User: The target is an Aspergillus protein annotated as an Up-regulated in Daf-2 domain-containing protein, possibly just one domain of it.

Target sequence: MLIFLGKLNYPPYATNELFAVIFSNNMQQGEKVAVILQWTRDGAGQPKANSFAQGSVDKAVITSTGEKEIEFFYGDRETTYYWYKGTQSGSNLTLSMFNNKGEEVVKKIELLATYY

Starting binder, an 89-residue minibinder: SEEKFDKVVEAFEKLQGVRKKLDAKIAEYKAKGKSLKGLLDWLKDELKKVIDWAAKNIDKGAPIFKIVLIYANDILEFLKELIAEQEKN

The predicted pose of the binder on its target:
């Protein structure tokens, strides 16, 4: 199990809010992933909220430099969901976040690996 | 291990379950014209049950356990903000 922790900045919905990504194994294609987000607002000016959802790793490829390119998503068809693409290098995971229209809505989410 | 992952997932699923119950109670109380302040003790008790379960099933020294506590507190703060909003009206 690999755990990455960082902060989400996605105005106006999240300002320096908790972002956690949990991989069931070593970030291999087809493995389980869970995502925890906190929201400053839910997009309609509602009080603070949070999301927990599960998904899977859609793509995991080791580059010629030994970095891991990864793609995963979370959510369901009844709610807004997000898709993530990025690179893991050592303890660092850098992600871009995409909405269900394929638009990149957040760039350079920086996460650090932590122990269980 | 997948066992550890499943325990972590279960903790957050339990927190989601509490939030879903809270949302249902908020809707009921608003429909009946009841003060949402009456939900505080119930919510604190429900969150305590999940935290106690998590403390037995997740290493309390693990950073992810702090995330369980933060998530639980955010549910409580959500209700407090709604109470404050209701009291202005």
């Amino acid at each position: 199990m690999l755990i990455f922790l960082g902060k989400l900045n996605y105005p106006p919905y999240a300002t320096n809010e908790l972002f956690a990504v949990i991989f069931s194994n070593n970030m291999q294609q087809g493995e389980k992933v869970a995502v925890i987000l906190q929201w400053t607002r839910d997009g309609a000016g509602q009080p603070k909220a949070n999301s927990f959802a599960q998904g899977s790793v859609d793509k995991a490829v080791i580059t010629s430099t030994g970095e891991k390119e990864i793609e995963f998503f979370y959510g369901d068809r009844e709610t807004t969901y997000y898709w993530y693409k990025g690179t893991q290098s050592g303890s660092n995971l850098t992600l871009s976040m995409f909405n269900n229209k394929g638009e990149e809505v957040v760039k350079k989410i920086e996460l650090l690996a932590t122990y269980y | 291990s997948e066992e550890k992952f499943d325990k972590v997932v279960e903790a957050f699923e339990k927190l989601q379950g509490v939030r879903k119950k809270l949302d249902a109670k908020i809707a009921e109380y608003k429909a009946k014209g009841k003060s949402l302040k009456g939900l505080l003790d119930w919510l604190k008790d429900e969150l305590k049950k999940v935290i106690d379960w998590a403390a037995k099933n997740i290493d309390k020294g693990a950073p992810i356990f702090k995330i369980v506590l933060i998530y639980a507190n955010d549910i409580l703060e959500f209700l407090k903000e709604l109470i404050a909003e209701q009291e202005k009206n």

Where does it sit?

Reply: Binder helices 1 and 3 cover target strands bearing I22, I36 and F52, and reach the loop around P47 and the tail ending in Y116. All structures and binding outcomes here are computed predictions, not measurements.

User: Binder F12, in helix 1, rests on target I36 and F52. Y71, in helix 3, touches both, plus N50 and S51. Good or bad for binding: F12I/Y71H?

Reply: Very bad, by prediction. I12 keeps both partners, but H71 holds only target N50. Lost aromatic coverage may be responsible, though neither substitution is isolated.

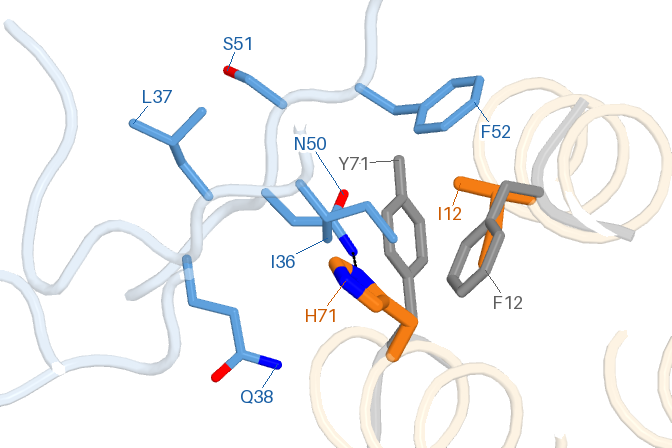
F12I/Y71H beside target I36, N50 and F52, with old side chains gray, new ones orange and target residues blue. Throughout, dashed lines are the polar contacts of just the one model drawn; the text counts only contacts that most of the models share.

User: Binder F5, in helix 1, nestles among target M1, I22, F23, S24 and K32 through A34. What's F5V/Y71N likely to do to binding?

Reply: Likely diminish it greatly. The mutant has no reliable modelled placement, perhaps because two large anchors shrink together.

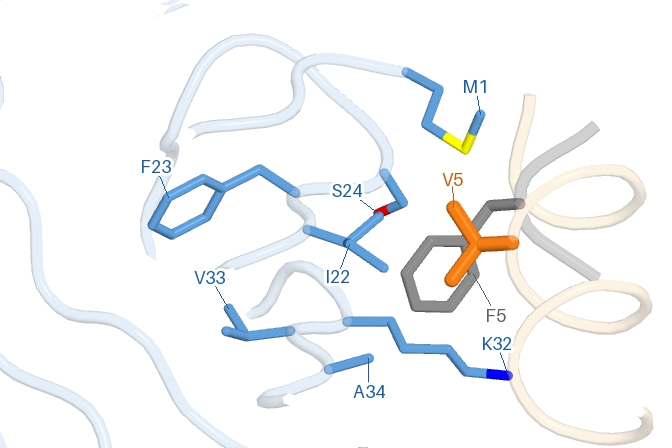
F5V beside target M1, I22 and K32.

User: In helix 1, V9 contacts target F52 and Q54, which E13 only grazes. True or false: V9L/E13F would outperform the running best.

Reply: False, it is predicted to underperform. L9 keeps its partners and F13 meets F52, but binder Y71 loses its backbone hydrogen bond to target N50. Extra bulk may shift the fit.

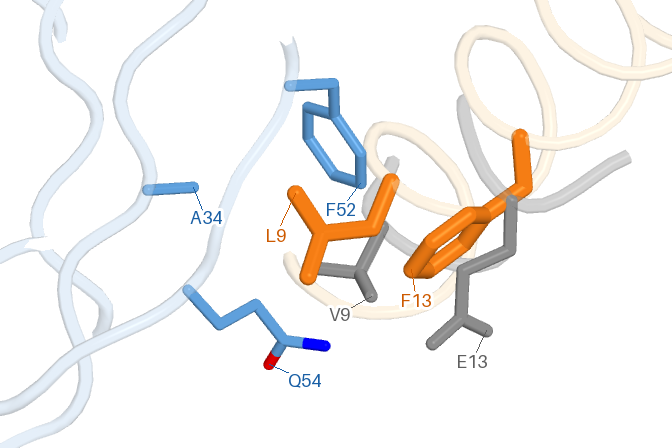
V9L/E13F beside target F52 and Q54.

User: Binder loop residue A62 touches target Y116, and P63, in helix 3, touches T114 and Y115. Before I order F5V/A62K/P63V, does it hurt binding?

Reply: Yes, predicted binding suffers badly. K62 keeps Y116 and V63 keeps T114, but V5 reaches only target M1 and S24. An underfilled pocket is a plausible cause.

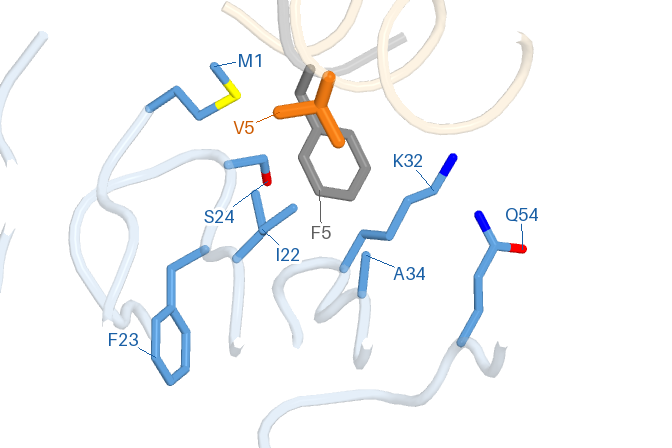
F5V beside target M1, I22 and S24.

User: Q16, in helix 1, touches target F52 and hydrogen-bonds to its backbone. Is Q16V likely to be harmful?

Reply: No, likely neutral. Valine scarcely reaches F52, so that bond seems dispensable.

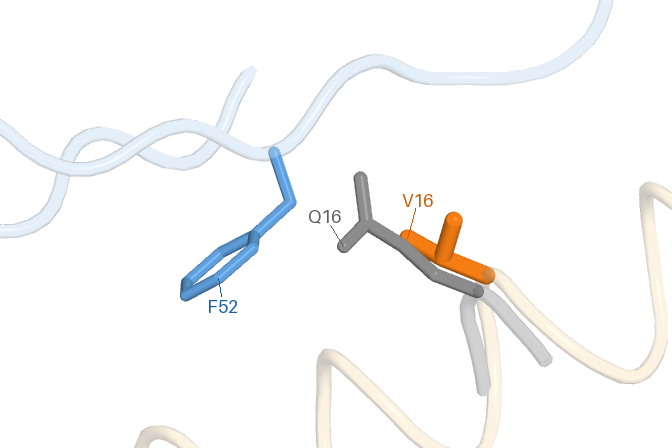
Q16V beside target F52.

User: F78, in helix 3, lies against target P47. Good or bad: F12L/Y71L/F78D, replacing three interface aromatics?

Reply: Bad, the predictions say. L12 keeps its partners, L71 touches target I36 and Q38, and D78 leaves P47. New polar contacts elsewhere apparently cannot offset the missing rings.

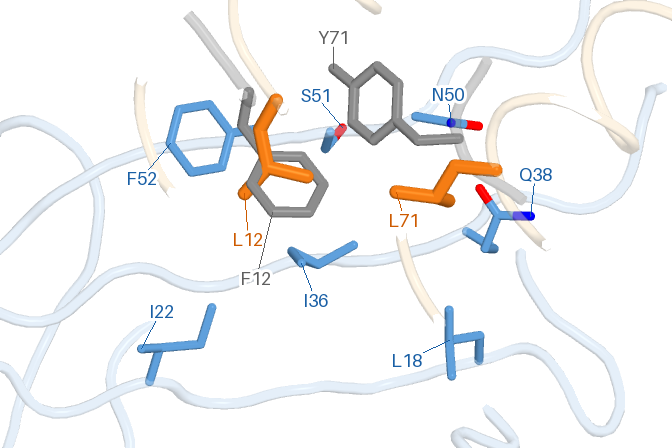
F12L/Y71L beside target I36, Q38 and F52.

User: What's F12L alone likely to do, at the contact with target I36 and F52?

Reply: Likely diminish binding greatly, even more than the triple mutant does. Leucine still touches both, suggesting that the ring's size and shape matter.

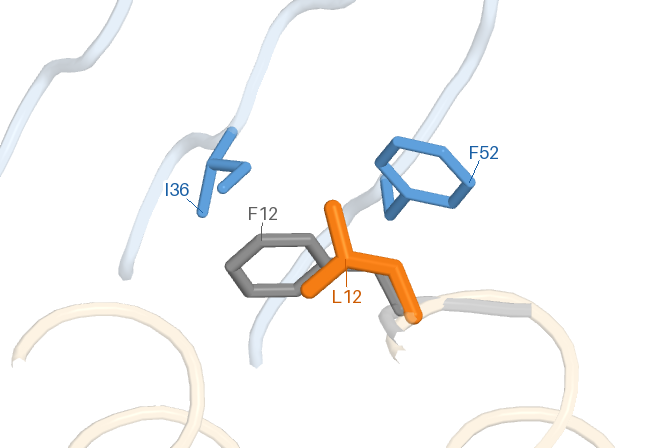
F12L beside target I36 and F52.

User: True or false: P63V alone, next to target T114 and Y115, would outperform the running best.

Reply: False, a predicted tie. V63 keeps Y115, and binder D74 gains a hydrogen bond to target N50. Proline seems unnecessary here.

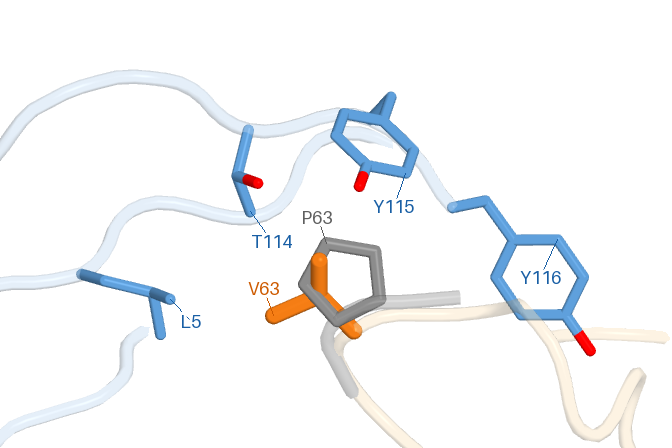
P63V beside target T114 and Y115.

User: F5 fills its pocket, E13 skims target F52, and F78 meets P47. Before I order F5Y/E13L/F78A, does it hurt?

Reply: No, it is predicted to be essentially neutral. Y5 retains most contacts and hydrogen-bonds to target Q54 and the V33 and A34 backbone. L13 meets F52 and A78 keeps P47, while binder Y71 loses contacts. Gains and losses may cancel.

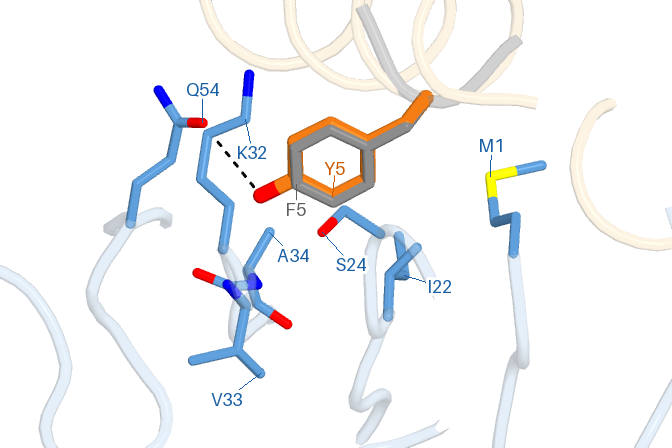
F5Y beside target V33, A34 and Q54.

User: F78's only partner is target P47. Is F78Y likely to be harmful?

Reply: No, likely beneficial, and it becomes the running best. Y78 spans target P47, K48 and A49, and binder Y71 gains a hydrogen bond to the F52 backbone. The hydroxyl probably extends the ring's reach along the loop.

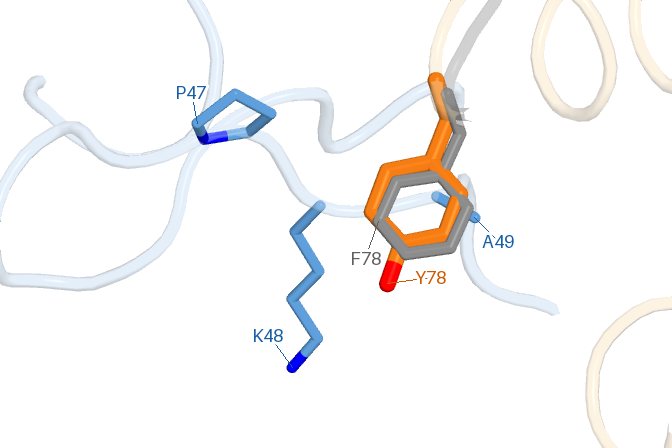
F78Y beside target P47, K48 and A49.

User: E77 and E85, in helix 3, have no stable target partners. Good or bad: E77R/E85L?

Reply: Good, by prediction, and both carry forward. R77 hydrogen-bonds to the target K48 backbone despite the like-charged R41 nearby, and L85 covers P47. Either contact could explain the gain.

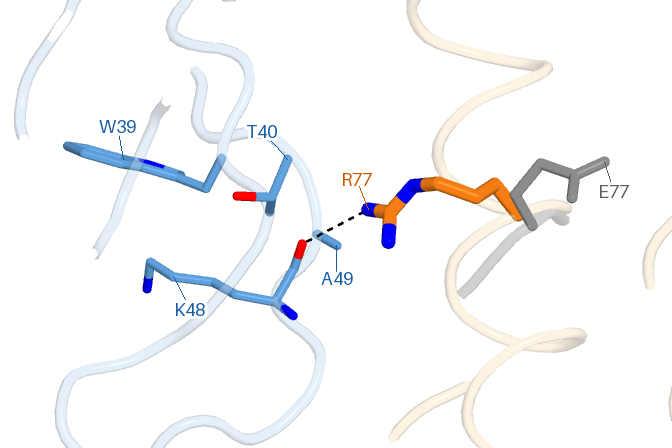
E77R beside target W39, T40 and K48.

User: P63 now only brushes target T114 and Y115. What's P63V likely to do in this background?

Reply: Likely nothing. Valine also just skims the tail, so the position seems peripheral.

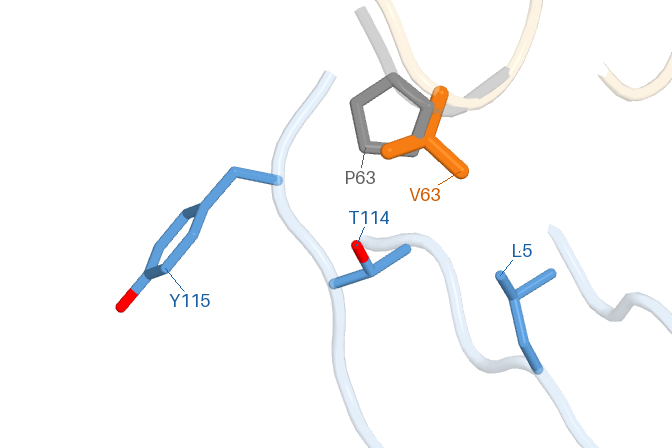
P63V beside target L5, T114 and Y115.

User: F5 occupies the pocket by target I22, and L85 covers P47. True or false: F5E/L85E would outperform the running best.

Reply: False, it is predicted to underperform severely, with no dependable placement. Position 85 merely reverts, so I suspect mainly the charge entering F5's largely nonpolar pocket.

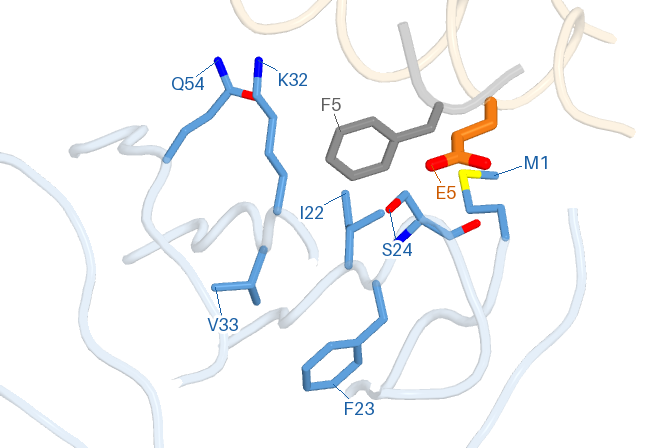
F5E beside target M1, I22 and V33.

User: K4, in helix 1, touches target Y116, and L82, in helix 3, touches P47. Before I order K4I/L82W, does it hurt?

Reply: No, it should be essentially neutral in the models. I4 adds target M1 and W82 adds Q46, but binder I67 loses target L18. Extra bulk at these edges seems to buy little.

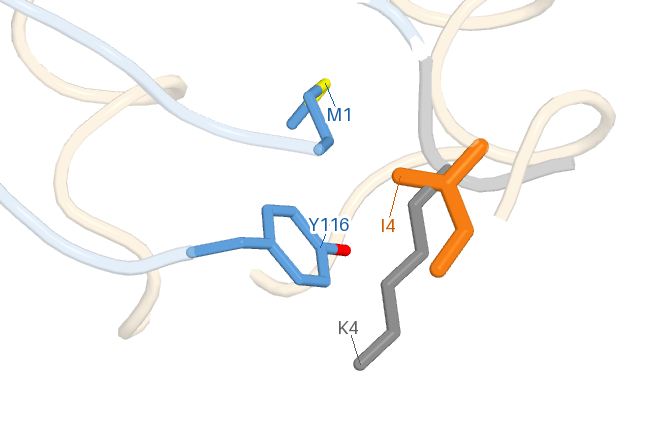
K4I beside target M1 and Y116.

User: Binder loop residue D59 grazes target Y116. E81, in helix 3, touches P47 and salt-bridges R41. Is D59A/E81I likely to be harmful?

Reply: Yes, likely very harmful. A59 still grazes Y116, and I81 keeps P47 without the bridge. Binder R77 and L82 also lose their hold on that target loop, which may matter, but neither substitution is isolated.

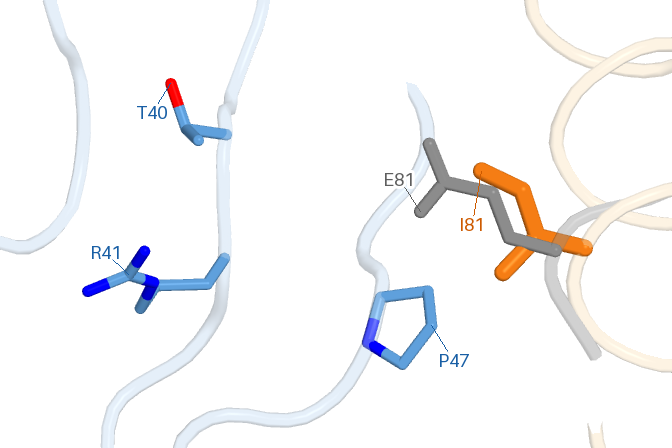
E81I beside target R41 and P47.

User: K30 in helix 1 and N57 in helix 2 make no lasting target contact. D74, in helix 3, touches target Q38 and N50, hydrogen-bonding to the latter's backbone. Good or bad: K30R/N57Q/D74G?

Reply: Predicted good, and all three join the running best. R30 and Q57 stay off the interface, and G74 hardly touches it. Binder R77 trades its K48 bond for a salt bridge with target E17, while I67 moves from L18 to A20. Glycine may let the helix settle differently, though the credit cannot be separated.

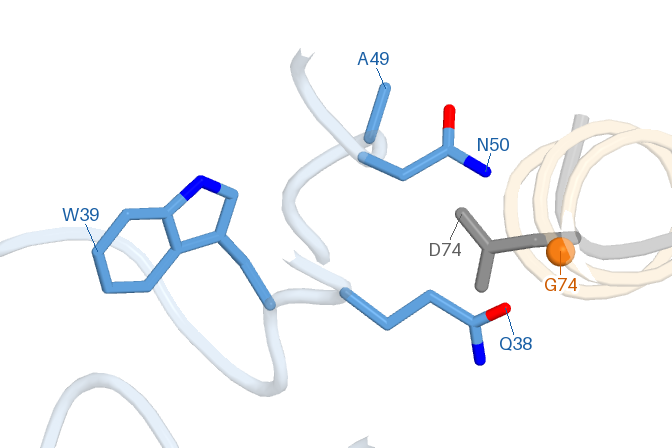
D74G beside target Q38 and N50.

User: E81 still pairs with target R41 and touches P47. What's E81Q likely to do?

Reply: Likely nothing. Q81 keeps P47 without the salt bridge, so losing that charge alone probably does not explain D59A/E81I.

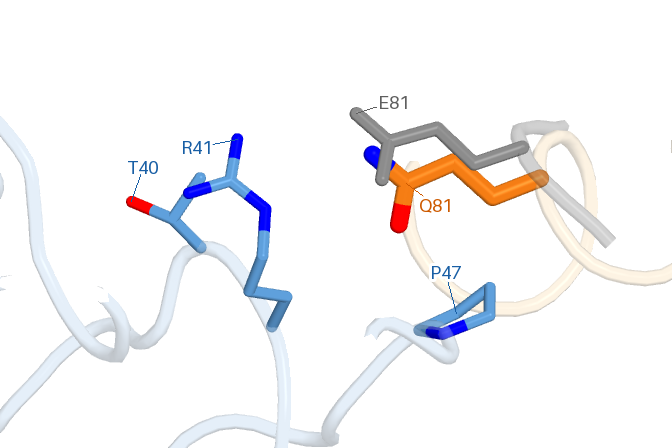
E81Q beside target R41 and P47.

User: Which design is best overall?

Reply: The one carrying K30R/N57Q/D74G/E77R/F78Y/E85L. It is predicted to bind far better than the start, with a confidently modelled interface.

Final sequence: SEEKFDKVVEAFEKLQGVRKKLDAKIAEYRAKGKSLKGLLDWLKDELKKVIDWAAKQIDKGAPIFKIVLIYANGILRYLKELIALQEKN

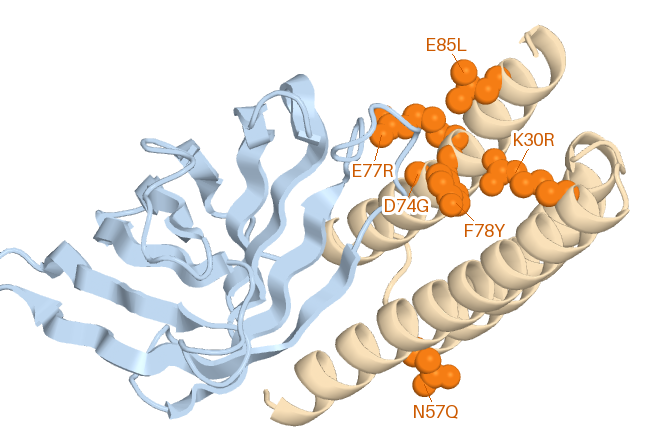
The final complex, with the target pale blue, the binder pale orange and substituted side chains as orange spheres.

User: What does this target want from a binder?

Reply: The predictions favor an aromatic core: phenylalanine or tyrosine at binder position 5 in the pocket by target I22, F12 against I36 and F52, and Y71 along N50 to F52. Only F12 has support from a single substitution. Nonpolar I64, I67 and I70 cover the neighboring strands, though they go untested.

At the target's P47 loop, the predictions favor binder Y78, and R77 together with L85, with glutamate or glutamine at 81. G74 is favored as part of its trio, while positions 16 and 63 tolerate valine.

They argue against shrinking the core aromatics, putting charge at position 5, enlarging 9 and 13 together, or combining D59A with E81I.